Q: What surface of the target, a DUF4258 domain-containing protein from Pseudomonas aeruginosa, does this nanobody cover?
Target sequence: MATLPVSIDKLTELVNAKAVKNADDILITKHCELRMDERGINRREVWTCLRRGCVCSEPTFDTDKGSWTFKFQEPAPRNIICVVVAVQFDESGEALFVLTAYEV
Starting nanobody: EVQLQESGGGLVQAGGSLRLSCAASGRTSSNYAMGWFRQAPGKEREFVAEIELKYSFTYYADSVKGRFTISRDNAKNTVYLQMNSLKPEDTAVYYCAAWNVLTSSLDYWGQGTQVTVSS

This is the structural model for those sequences.
């Protein structure tokens, strides 16, 4: 059983920091882009959620992908969307993937 | 520019398997993904699977999870779609596509390969 290598609070800080300082390291899947187009959610809304939000679900490990998946939302009353993200940890750092976004 | 060439389509009985290939040539960037879409007659083109090529991160449509596997050959700049447990509803033209994962850019598309699954 894989163990999340950082605390939930640290995971939140990691996502926030990447959204502010390392936006070029945030990868969006084609699936996510298609869902955003269908739902009328733009990139600015997603990145704002990543910058200001927090982890709002128990991270689960996907053994096939080698990544941790969790939900990310801003606190009420700005919790208009939920962003689903995956993080892969390796020796050189972390890769952050945006998998989908939806209205809450 | 990226040029994409699909191969491996054909006719197969339900329950069977096929492996599609997509070879990429031309100018490539270090930050791109490749994937597969399909279009059945009278339906909109739909996403099937993708693989991001730096981290090998994969994502699948729910309709194919557990049956299809996307993979890559680093040496040949080629992506594969292994399709197992095929069903008649998988019948479609399958298109390879490529795109940059960091910037808005043009998507590149192959010409498509027909997959037909008979009952």
């Amino acid at each position: 059983m894989a163990t999340l290598p950082v605390s939930i609070d640290k995971l939140t800080e990691l996502v926030n920091a990447k959204a502010v300082k390392n936006a070029d390291d945030i990868l969006i899947t084609k699936h996510c882009e298609l869902r955003m187009d269908e739902r009328g959610i733009n990139r600015r809304e997603v990145w704002t959620c990543l910058r200001r939000g927090c982890v709002c679900s128990e991270p689960t490990f996907d053994t096939d992908k080698g990544s941790w998946t969790f939900k990310f939302q801003e606190p009420a009353p700005r919790n208009i969307i939920c962003v689903v993200v995956a993080v892969q940890f390796d020796e050189s750092g972390e890769a952050l993937f945006v998998l989908t976004a939806y209205e809450v | 520019e990226v040029q994409l060439q699909e191969s491996g389509g054909g006719l197969v009985q339900a329950g069977g398997s096929l492996r599609l290939s997509c070879a990429a040539s031309g100018r490539t960037s270090s930050n791109y993904a490749m994937g597969w879409f399909r279009q059945a007659p009278g339906k909109e083109r739909e996403f099937v699977a993708e693989i991001e090529l730096k981290y090998s991160f994969t994502y699948y449509a729910d309709s194919v999870k557990g049956r299809f596997t996307i993979s890559r050959d680093n040496a040949k700049n080629t992506v594969y779609l292994q399709m197992n447990s095929l069903k008649p509803e998988d019948t479609a033209v399958y298109y390879c596509a490529a795109w940059n994962v960091l910037t808005s850019s043009l998507d590149y598309w192959g010409q498509g390969t027909q997959v037909t699954v008979s009952s």

A: It covers a helix bearing Lys30, His31 and Leu34, and neighbouring strands that present Leu27, Ala86, Ala95, Phe97 and Leu99. Numbering is sequential along each chain, with no antibody scheme. All structures and binding changes here are computed, not measured.

Q: With the starting design as the reference, what does Tyr59→Trp + Asp107→Tyr do?

A: The binder's Tyr59 hydrogen-bonds to target His31 and lies against Leu99, while Asp107 forms a salt bridge with target Lys30. The variant is a much poorer predicted binder, with no reliable placement on the target. Lost charge pairing or added bulk could be responsible.

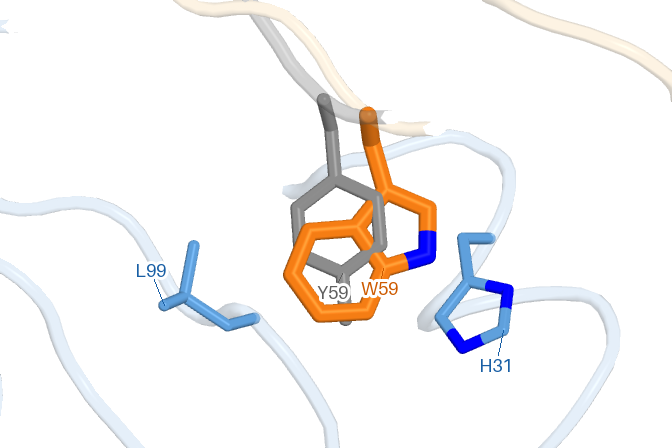
Tyr59→Trp near His31 and Leu99, with the old side chain gray, the new one orange and target residues blue. In every panel, a dashed line is a polar contact in that particular model; a bond that most other predictions lack is treated as absent in the text.

Q: And Phe57→Ser + Leu102→Phe?

A: In CDR2, Phe57 covers the target's Thr29, Lys65, Ala86, Phe97 and Leu99; in CDR3, Leu102 touches target Leu27. The modelled interaction gets far weaker, and no convincing complex emerges. Serine probably leaves the greasy patch uncovered, though either swap may contribute.

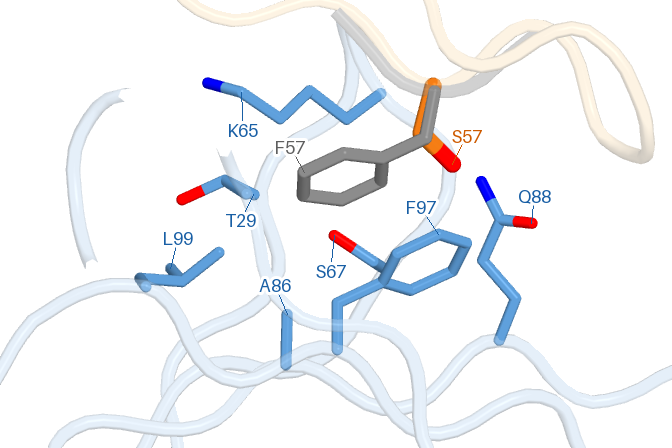
Phe57→Ser, laid onto the earlier design's pose, near Lys65, Ala86, Phe97 and Leu99.

Q: What about Tyr55→Phe?

A: This CDR2 tyrosine rests on the target's Leu27, Ala95 and Phe97. The swap is predicted to be deleterious. Phenylalanine touches the same residues, so the contacts don't explain the apparent value of the hydroxyl.

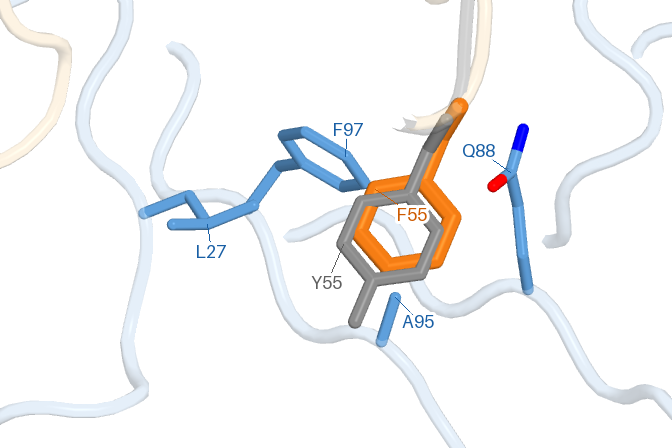
Tyr55→Phe beside Leu27, Ala95 and Phe97.

Q: How does Tyr55→Thr + Trp99→Gln fare?

A: Tyr55 has those same partners, and the binder's Trp99 lies along target Lys30. This is expected to be a much weaker binder, and its position on the target is uncertain. Removing both aromatic rings plausibly costs too much packing.

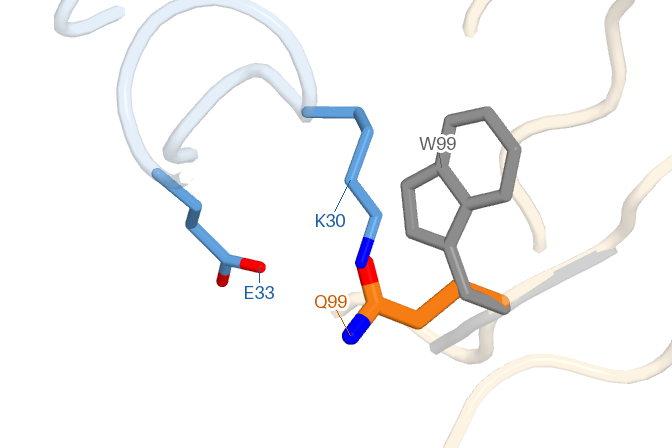
Trp99→Gln, laid onto the earlier design's pose, near Lys30 and Glu33.

Q: And Trp99→Tyr alone?

A: The ring against target Lys30 becomes smaller. That is predicted to be strongly deleterious, again leaving no trustworthy arrangement. Tryptophan's broad face may cover the lysine's hydrocarbon stem in a way tyrosine cannot.

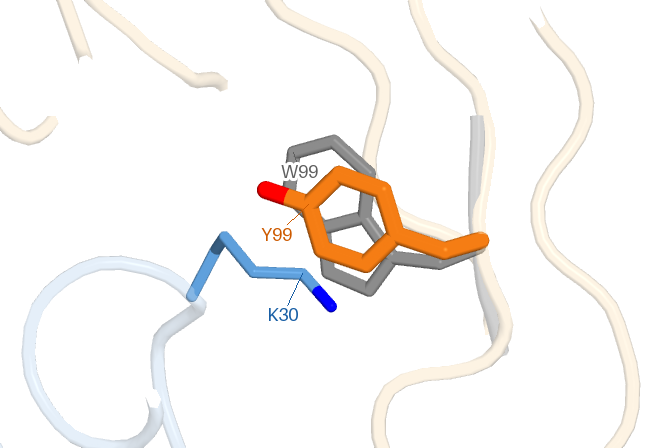
Trp99→Tyr, laid onto the earlier design's pose, beside Lys30.

Q: What happens with Glu52→Phe + Leu102→Arg?

A: CDR2's Glu52 sits against the target's Leu27 and Phe97, and Leu102 against Leu27. The result is a far better predicted binder and becomes the reference.

Phe52 keeps those partners and adds target Thr29, while Arg102 forms a salt bridge with target Asp24. Elsewhere, the binder's Ser104 gains a hydrogen bond to Glu33, and its framework Phe37 leaves Lys30. A ring probably suits the hydrophobic patch better than a carboxylate, and arginine complements the acid, but neither swap can be credited alone.

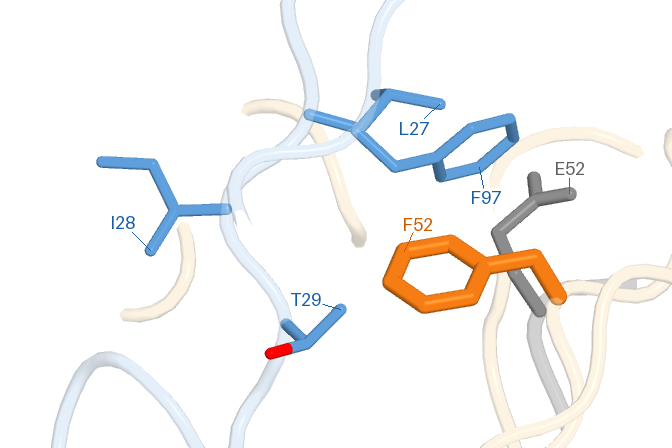
Glu52→Phe among Leu27, Ile28, Thr29 and Phe97.

Q: From there, what of Phe57→Ile + Ser104→Ala?

A: Phe57 now touches the target's Lys65, Ala86, Gln88, Phe97 and Leu99, and Ser104 bonds to Glu33. The modelled interaction gets much weaker. Isoleucine retains only Lys65 and Phe97, and alanine cannot make the hydrogen bond. The binder's Tyr59 shifts off His31, and Arg102 loses its salt bridge, suggesting that the smaller side chains unsettle the wider interface.

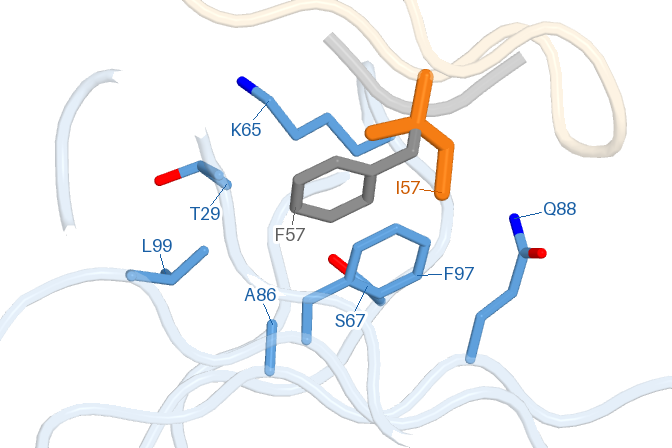
Phe57→Ile near Lys65, Ala86, Gln88, Phe97 and Leu99.

Q: What does Val101→Ile do?

A: Val101, in CDR3, contacts target Leu27. The swap is predicted to be beneficial and joins the reference. Isoleucine stays on Leu27, and neighbouring Arg102 gains a hydrogen bond to the backbone of target Asp24. The extra carbon may fill the space more snugly and help seat the loop.

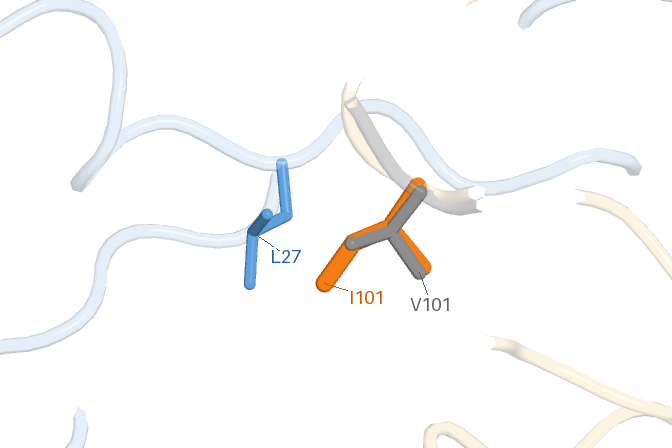
Val101→Ile against Leu27.

Q: And Thr58→Val + Arg102→His?

A: The binder's Thr58 only grazes target Lys65, while Arg102 lies against Asp24 and bonds to its backbone. Together the swaps are predicted to be neutral, so the reference stays. Valine remains peripheral, and histidine touches Asp24 without the hydrogen bond, suggesting that this bond is dispensable.

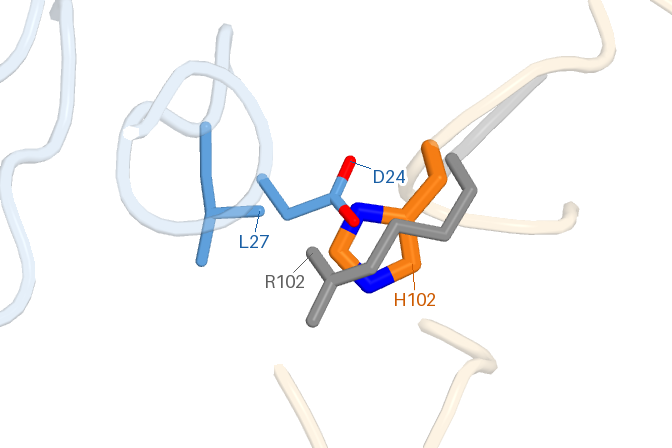
Arg102→His near Asp24 and Leu27.

Q: How about Glu50→Tyr + Tyr59→Phe?

A: CDR2's Glu50 contacts target Thr29 and Lys30 and hydrogen-bonds to the backbone of Lys30 and His31; Tyr59 rests on His31 and Leu99. A much weaker binder is expected, with no dependable docking. A carboxylate suits the free backbone NH groups at the start of a helix, and tyrosine probably cannot replace it, although losing Tyr59's hydroxyl may also matter.

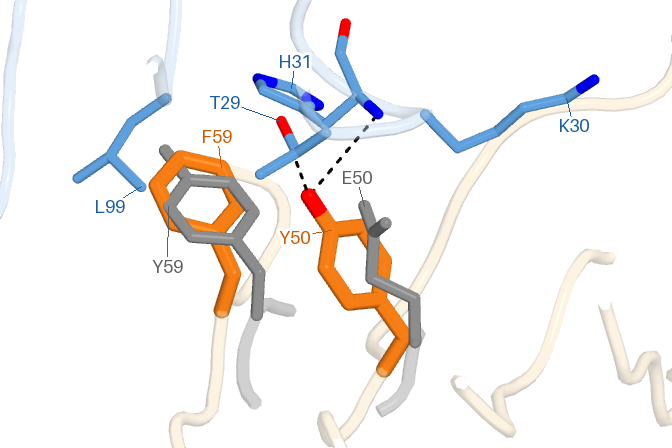
Glu50→Tyr + Tyr59→Phe near Thr29, Lys30, His31 and Leu99.

Q: And Glu50→Phe + Asp107→Tyr?

A: Both binder acids engage target Lys30, through its backbone and its charge respectively. This pair is predicted to be severely deleterious, and no credible complex forms. The rings remove the negative charge around the lysine and may crowd it, but their separate effects are unknown.

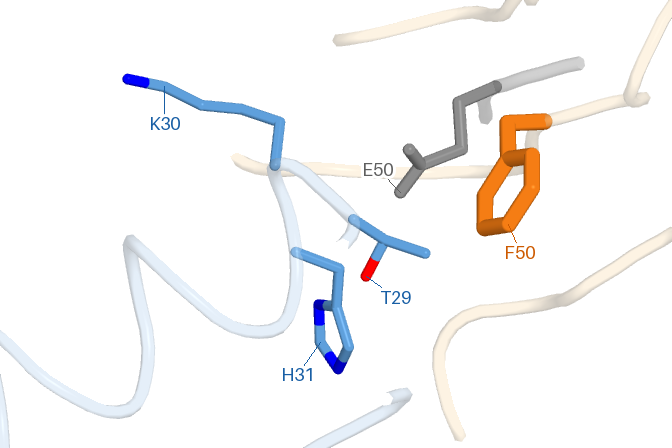
Glu50→Phe near Thr29, Lys30 and His31.

Q: What comes of Phe57→Tyr + Trp99→Lys?

A: Phe57 covers the target's Lys65, Ala86, Phe97 and Leu99, and Trp99 flanks Lys30. The variant is a poorer predicted binder. Tyr57 keeps those contacts, while Lys99 trades packing on Lys30 for a salt bridge with target Glu33, and the binder's Glu50 loses its bond to His31. The new charge pair apparently cannot offset the other changes.

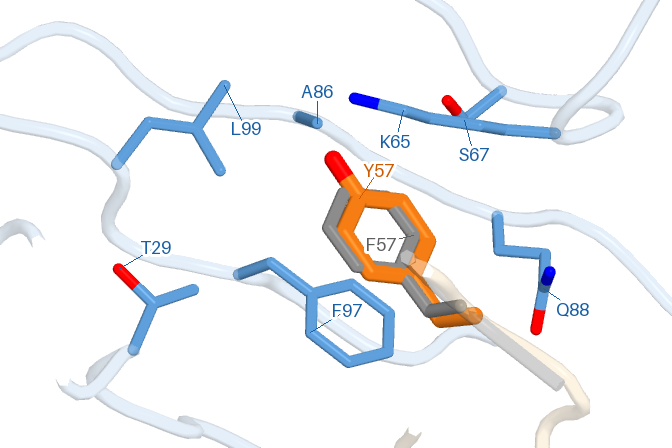
Phe57→Tyr near Lys65, Ala86, Phe97 and Leu99.

Q: What does Tyr55→Phe do in the current reference?

A: Tyr55 still lies on the target's Leu27, Ala95 and Phe97. The modelled interaction again gets weaker. The contacts are unchanged and offer no explanation, but the preference for tyrosine holds in both backgrounds.

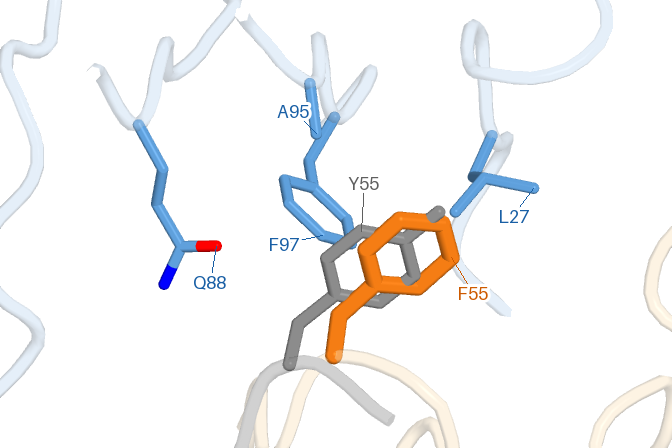
Tyr55→Phe near Leu27, Gln88, Ala95 and Phe97.

Q: And Met34→Ile?

A: This CDR1 methionine has no lasting contact with the target. The swap is predicted to be neutral and is not kept. Isoleucine makes no steady contact either, which likely explains the indifference.

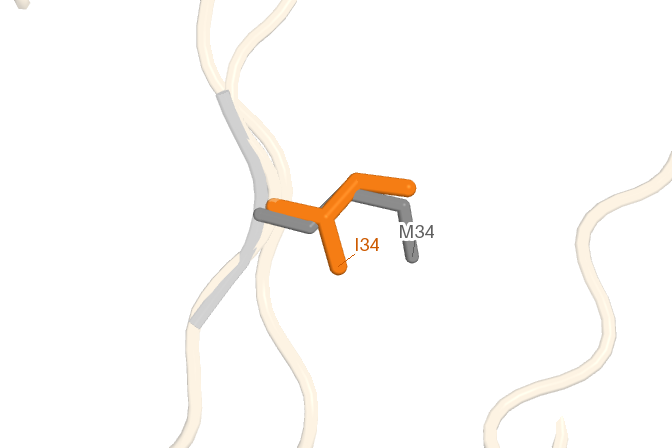
Met34→Ile, with no target residue close enough to be drawn.

Q: What about Phe57→Arg?

A: The ring being replaced spans the target's Lys65, Ala86, Phe97 and Leu99. The variant is expected to be a far weaker binder. Arginine hydrogen-bonds to target Ser67 but gives up Ala86 and Leu99, while the binder's Phe52 leaves Leu27 and Tyr59 leaves His31. A flexible, charged chain seems a poor fit for a largely hydrophobic patch beside a lysine.

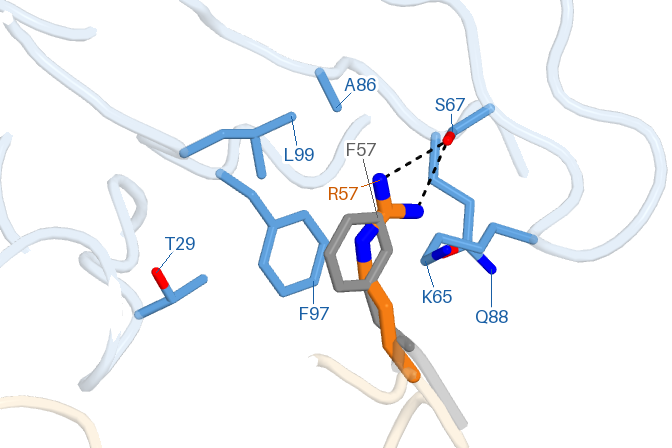
Phe57→Arg near Lys65, Ser67, Ala86, Phe97 and Leu99.

Q: And Tyr55→Arg?

A: Here the old ring meets the target's Leu27, Ala95 and Phe97. The modelled interaction gets far weaker. Arginine keeps Ala95 and Phe97 and gains a salt bridge with target Asp90, but loses Leu27. That bridge probably cannot repay the loss of tyrosine's fit.

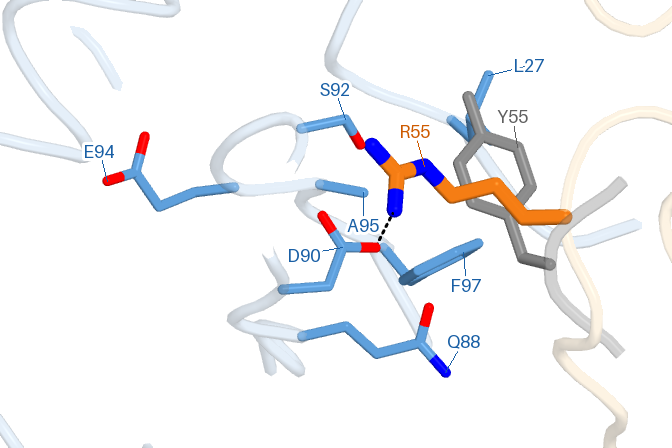
Tyr55→Arg near Leu27, Asp90, Ala95 and Phe97.

Q: How does Phe57→Tyr + Arg102→Leu turn out?

A: Phe57 occupies its usual patch around target Phe97, and Arg102 engages target Asp24. This is a much poorer predicted binder. Tyr57 keeps its contacts and adds Gln88, but Leu102 scarcely reaches Asp24, and the binder's framework Phe47 loses target Leu34. Since histidine seems tolerated at 102, that position may need a polar partner for Asp24, though Tyr57 could share the blame.

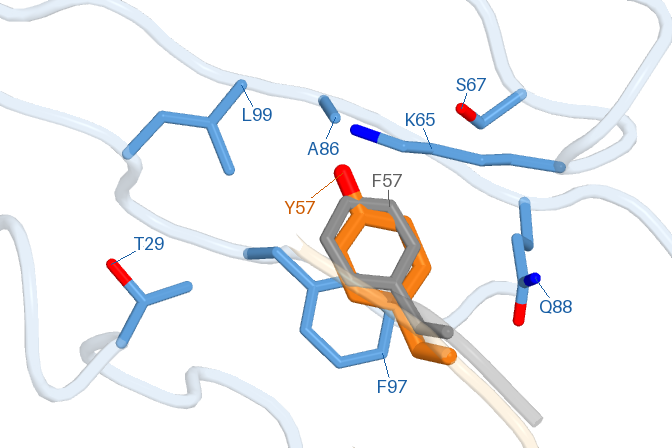
Phe57→Tyr near Lys65, Ala86, Gln88, Phe97 and Leu99.

Q: Which design is best overall?

A: The one carrying Glu52→Phe + Val101→Ile + Leu102→Arg. It is a far better predicted binder than the start, with a confidently modelled interface.
Final nanobody: EVQLQESGGGLVQAGGSLRLSCAASGRTSSNYAMGWFRQAPGKEREFVAEIFLKYSFTYYADSVKGRFTISRDNAKNTVYLQMNSLKPEDTAVYYCAAWNIRTSSLDYWGQGTQVTVSS

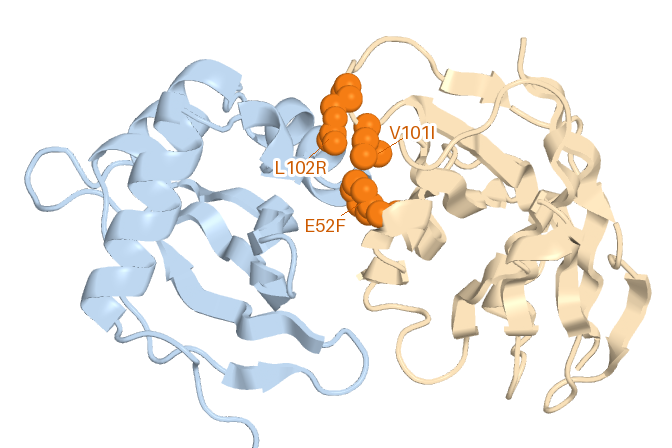
The whole final complex, with the target pale blue, the binder pale orange and side chains that differ from the start as orange spheres.

Q: So what does this target want from a binder?

A: The predictions favor hydrophobic cover over the target's Leu27 and Phe97: binder Phe52, Tyr55 with its hydroxyl, Phe57 and Ile101. At the target's Lys30 and His31, they favor keeping Glu50 on the backbone, Asp107 for the charge, and Trp99 and Tyr59 for packing, with framework Phe37 and Phe47 on Leu34. Beside target Asp24, binder position 102 appears to suit a polar residue, arginine or histidine. The evidence at 50, 52, 59, 102 and 107 comes only from paired swaps.

They disfavor aromatic replacements for the acids at 50 and 107, smaller side chains at 55, 57 and 99, and giving up ring packing for a positive charge, even when it brings a new salt bridge or hydrogen bond.